# Fitting a minibinder to a flavin reductase-like protein

A loop histidine, flanked by binder tryptophans in the starting model, marked the binding site on a flavin reductase-like domain-containing protein from Planctomycetota. A 67-residue minibinder met this target with its N-terminal loop and first helix. All structures and binding effects described here were computed and would need confirmation by experiment.

Target sequence: MQKQTDYLEAIKTKYPEQVIIAIAKDPTGRPNPITLGWAMTVSFEPPMWAIAVSEIHYTPSCIRHSKCFTIALPSADQKDAAMFFGSRSGRDIDKFAACPRHCATEPAKKIDSVLLCEAVANFECTLEKEYPAGDHIIFIGKVVSSTINTDPNRRLYTLGPGHKLGAVSAR

Starting binder: SFLWPGSWETDDPLEYVYGLINNAIVDFEEMIEDGELSGDAEEKAKEVLELLEEAAELVEEIYELQQ

Each trial made substitutions in the baseline, the best binder so far, and they were carried forward only if predicted affinity rose.

## Trial 1: G6V+N23Q

Binder Gly6 made backbone hydrogen bonds with target Gly37 and His136, while binder Asn23 bonded to the target backbone at His163 and Leu165. Predicted affinity fell. The variant could not be placed reliably; valine may have crowded the loop, or glutamine overreached its partners.

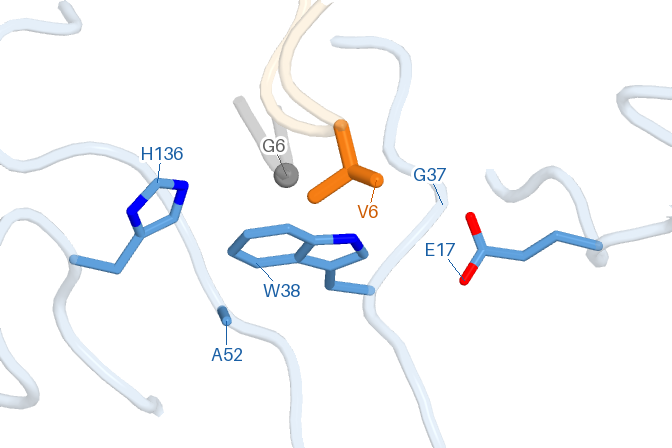
G6V is shown with the old residue gray, the new orange, and target residues, including Gly37 and His136, blue. In every panel, a dashed line is a polar contact in that particular model; the text follows the consensus of the predictions, so the two can differ.

## Trial 2: S7T+D27E

Binder Ser7 lay against target Ile34 and Val53 and hydrogen-bonded to Ser54 and His57; binder Asp27 paired with target Lys79. Though conservative, the substitutions lowered predicted affinity. The pose was uncertain, but an added methyl or methylene group could have upset either polar interaction.

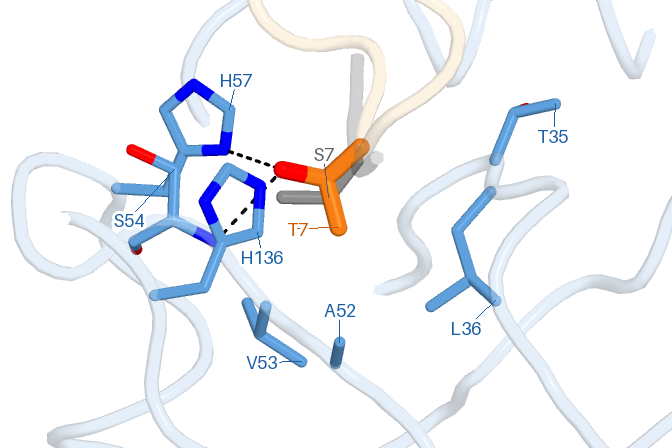
S7T is shown beside target Val53, Ser54 and His57.

## Trial 3: N23S

Binder Asn23 rested on target Leu165 as well as bonding to the nearby backbone. Predicted affinity held about level. Serine only grazed target Lys79, suggesting that the amide's bonds offered little net benefit over bonds to water.

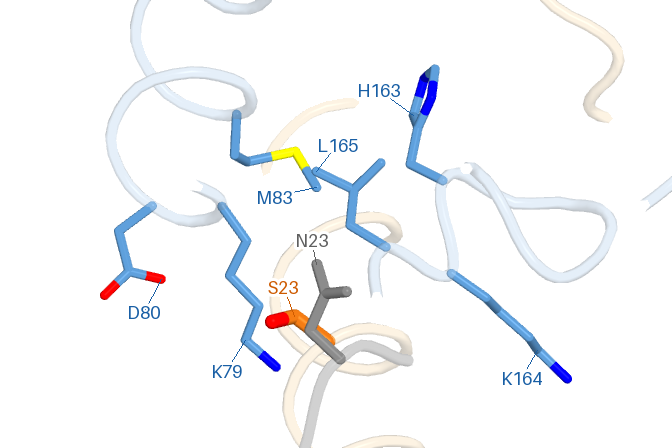
N23S is shown with target Lys79, His163 and Leu165.

## Trial 4: P5Q+S7T+V26I

Binder Pro5 brushed target Trp38 and His136, binder Ser7 bonded to target Ser54 and His57, and binder Val26 leaned on target Lys164. Predicted affinity fell, and no dependable pose emerged. S7T, shared with trial 2, was a plausible cause, though never tested alone.

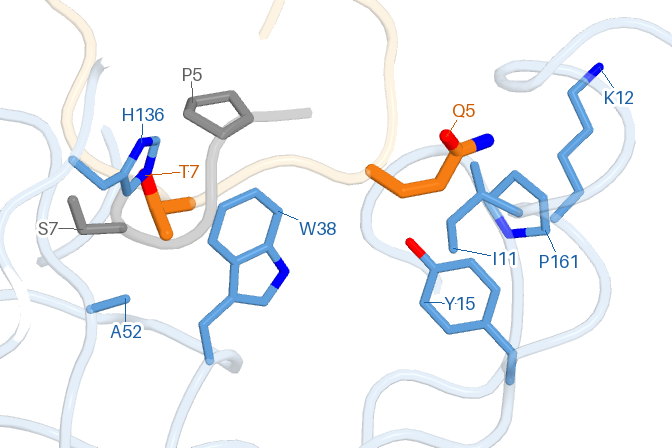
S7T and P5Q appear with target Trp38, Ala52 and His136.

## Trial 5: T10D+Y16H+Y18H

Binder Thr10 shared a backbone hydrogen bond with target Gly86. Binder Tyr16 covered target Met83 and Ser87, and binder Tyr18 covered target Gly162. Predicted affinity hardly moved. The placement was doubtful, so this was weak evidence that the tyrosines were replaceable.

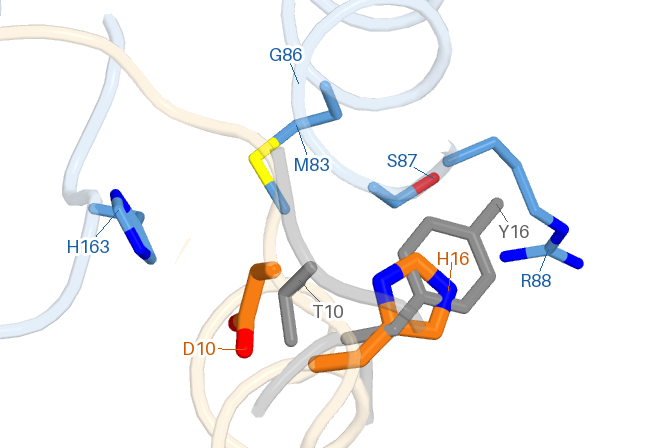
T10D and Y16H appear with target Met83, Gly86 and Ser87.

## Trial 6: W4Y+G19Y+N23S

Binder Trp4 lay against target His163, binder Gly19 scarcely reached target Met83, Gly162 and His163, and binder Asn23 bonded to the target backbone. Predicted affinity rose, making this the new baseline.

Binder Tyr19 nestled against target Met83, His163 and Leu165 and hydrogen-bonded to Asp80. Binder Ser23 bonded to target Lys79, while binder Tyr4 found no lasting partner. Filling the space above glycine may have helped, but its contribution was not isolated.

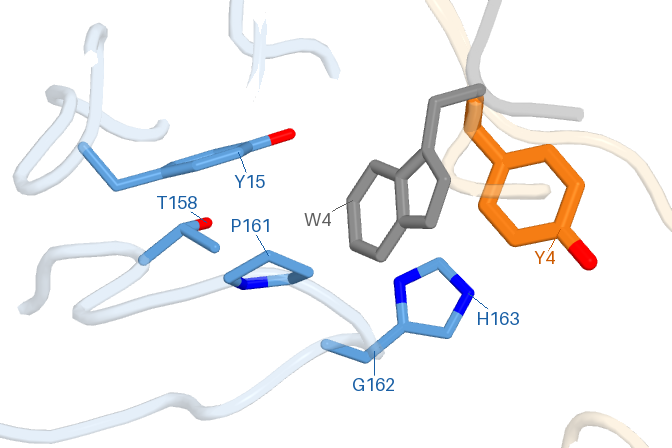
W4Y is shown near target Tyr15, Pro161 and His163.

## Trial 7: V26D

Binder Val26 now touched target Leu159 and Lys164. Predicted affinity fell sharply, with no trustworthy pose. Although aspartate can pair with lysine, this patch probably favored nonpolar contact with leucine and the lysine's hydrocarbon stem, where a carboxylate would shed water at a cost.

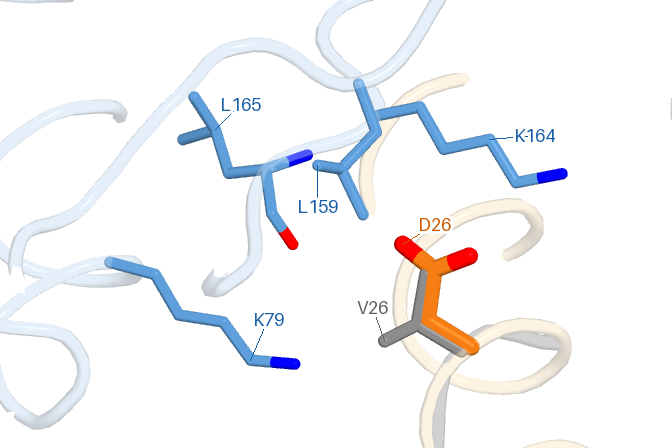
V26D is overlaid on the baseline pose beside target Leu159 and Lys164.

## Trial 8: E15N+Y18W+S23I

Binder Glu15 skimmed target Met83 and His163, binder Tyr18 covered target Gly162, and binder Ser23 bonded to target Lys79. A large fall in predicted affinity followed. The new contacts were unresolved, though bulkier tryptophan or isoleucine might have kept the helix from seating.

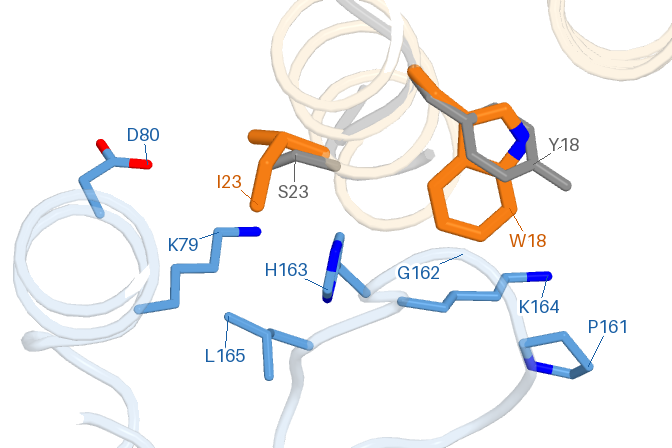
Y18W and S23I are overlaid on the baseline pose near target Lys79 and Gly162.

## Trial 9: L3T+T10S+Y19G

Binder Leu3 touched target Pro161, binder Thr10 bonded to target Gly86, and binder Tyr19 spanned target Asp80, Met83, His163 and Leu165. Predicted affinity was essentially unchanged.

Serine kept the backbone bond, glycine gave up most of the ring's contact, and binder Tyr4 met target Gly162. Either binder Tyr19 mattered less than its contacts implied, or the other changes compensated.

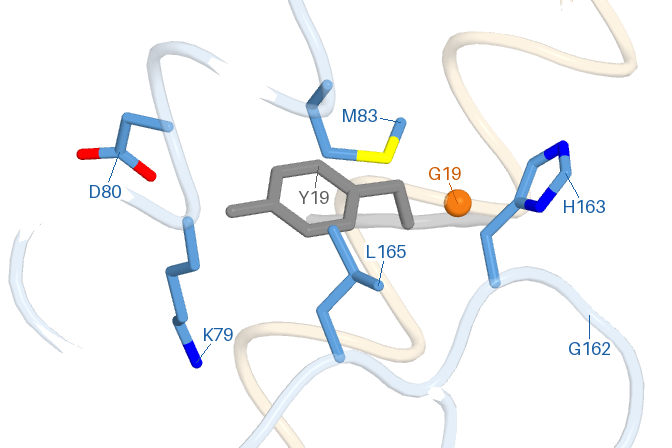
Y19G is shown with target Asp80, Met83 and Leu165.

## Trial 10: T10N

Binder Thr10 engaged target Gly86 backbone to backbone. Predicted affinity rose sharply, and the substitution joined the baseline.

Asparagine kept the same bond, so local contacts did not explain the gain. Elsewhere, binder Tyr18 and Asn22 reached target Pro161 as binder Leu3 left it, and binder Glu60 paired with target Lys12. Asparagine suits turns and may have favored a better loop shape.

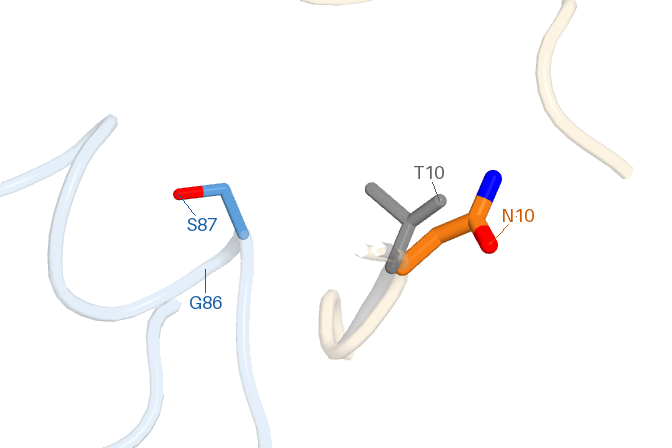
T10N is shown beside target Gly86 and Ser87.

## Trial 11: P5E+Y18F+E30Q

Binder Pro5 bonded through its backbone to target Trp38, binder Tyr18 covered target Pro161 and Gly162, and binder Glu30 formed a salt bridge with target Arg154. Predicted affinity stayed about the same.

Binder Glu5 hydrogen-bonded to target His57, phenylalanine still covered target Gly162, and glutamine merely brushed target Arg154. Gains and losses may have cancelled.

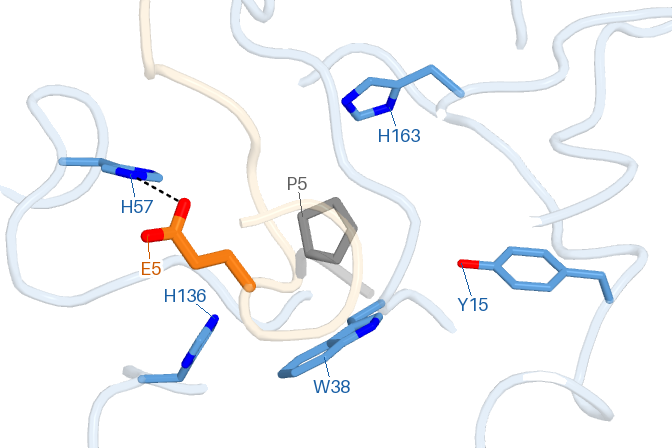
P5E is shown with target Trp38 and His57.

## Trial 12: L3P+Y18M

The backbone of binder Leu3 bonded to target Tyr15, and binder Tyr18 lay over target Pro161 and Gly162. With this pair, predicted affinity rose, and both were kept.

Proline only grazed target Tyr15, while methionine covered target Gly162. Binder Asp11 gained a salt bridge to target Arg88 and binder Tyr19 met target Lys79, though binder Glu60 lost its bridge. Proline may have stiffened the loop, but neither substitution was tested alone.

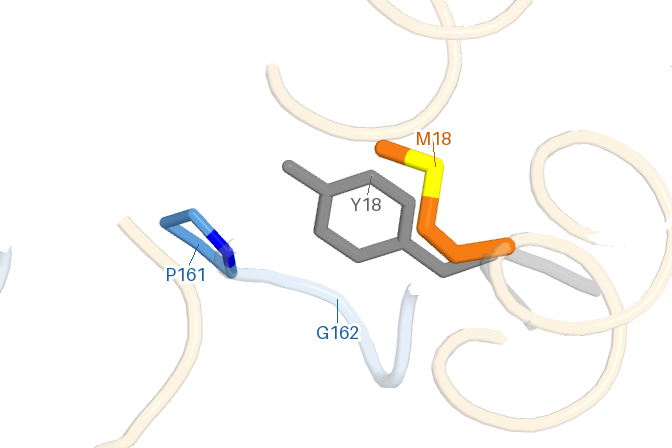
Y18M is shown against target Pro161 and Gly162.

## Trial 13: F2K+D27W+E33R

Binder Phe2 rested on target Gly162, binder Asp27 paired with target Lys79, and binder Glu33 lightly touched target Ser169. Predicted affinity fell steeply.

Lysine found no stable partner, tryptophan lost the salt bridge, and arginine sat near the like-charged target Arg154. Making the binder more positive probably suited this basic region poorly.

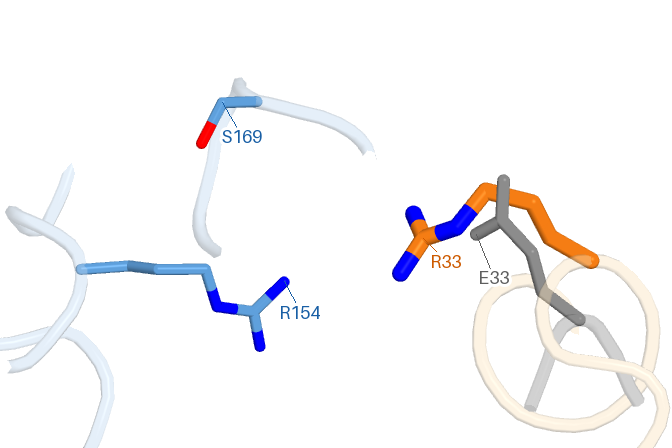
E33R is shown with target Arg154 and Ser169.

## Trial 14: P5M+W8E

Binder Pro5 brushed target Trp38. Binder Trp8 sat among target Thr35, Gly86, His163 and Leu165, pairing backbones with Thr35. The result was a large fall in predicted affinity.

The binder shifted: methionine took over much of the tryptophan's site, and glutamate lay against target Ile34, His57 and Arg88. The large ring had probably held the loop in register.

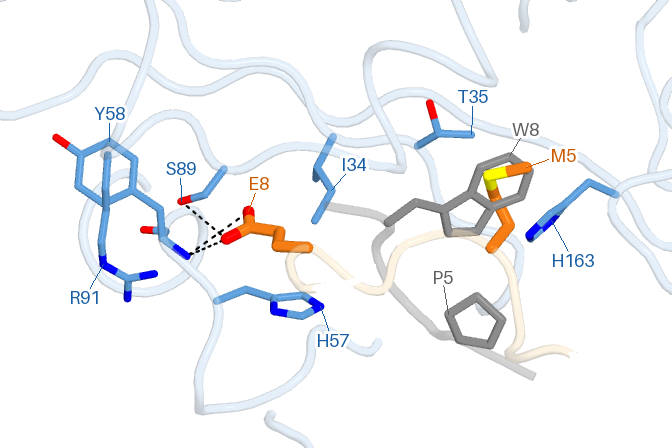
W8E and P5M appear near target Thr35, His57 and His163, with the baseline overlaid on the variant's pose.

## Trial 15: S7L+E15Y

Binder Ser7 hydrogen-bonded to target Ser54 and His57, and binder Glu15 to target His163. Predicted affinity fell markedly.

Leucine lay against target Trp38 instead, and the new tyrosine touched target His163 without the bond. Binder Tyr4 also lost its bonds to target Lys14 and Glu17. Leucine was probably too large and nonpolar for the serine's niche.

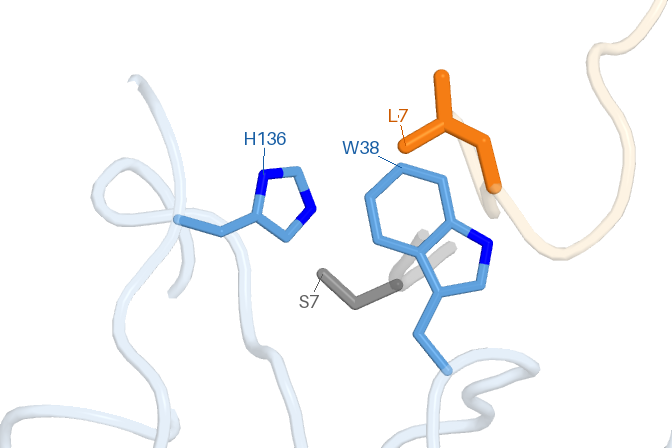
S7L appears near target Trp38 and His136, with the baseline overlaid on the variant's pose.

## Trial 16: E33Q

Binder Glu33 made only glancing contact with target Ser169. Predicted affinity remained level. Glutamine sat just as loosely, suggesting a peripheral position, and the distant salt bridge from binder Asp11 to target Arg88 disappeared without evident cost.

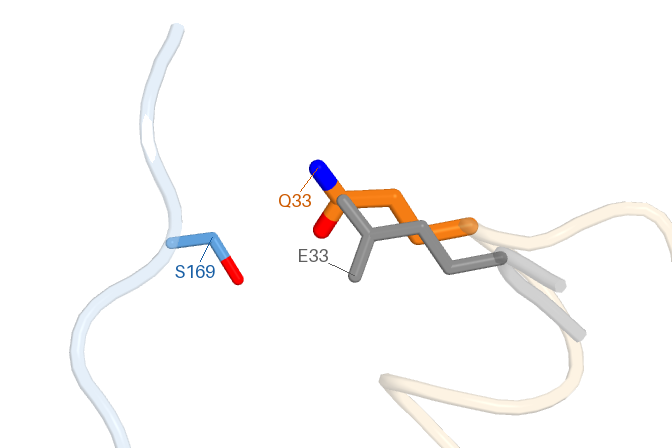
E33Q is shown beside target Ser169.

## The final design and the target's preferences

The best design came from trial 12 and carried L3P+W4Y+T10N+Y18M+G19Y+N23S. Its predicted affinity was far above that of the starting binder, and its interface was modelled with confidence.

Final binder: SFPYPGSWENDDPLEYVMYLINSAIVDFEEMIEDGELSGDAEEKAKEVLELLEEAAELVEEIYELQQ

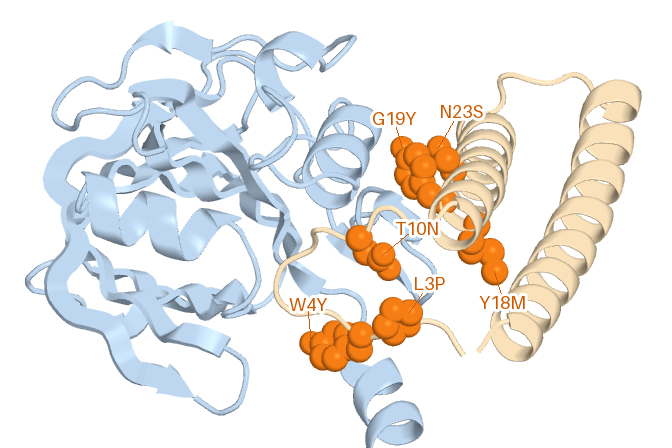
The final complex is shown with the target pale blue, the binder pale orange and the substituted side chains as orange spheres.

The predictions favored a binder loop that paired its backbone with target Thr35, Gly37 and Gly86. That loop kept a compact Gly6, a small polar Ser7 and a large aromatic Trp8; every variant altering them lost predicted affinity, although each carried other substitutions. Binder Asn10 gave the only gain traced to a single substitution. Binder Glu9, never varied, paired with target Arg91, and binder Tyr4 ended up hydrogen-bonded to target Lys14, Glu17 and Trp38.

Along the binder helix, the models favored nonpolar Val26 against target Lys164, with small Ser23 and acidic Asp27 facing target Lys79. Position 18 did not need a ring, and Tyr19 made broad contact without proving essential. The predictions argued against bulk at position 7, an acid at position 8 or 26, and added positive charge near target Lys79 and Arg154.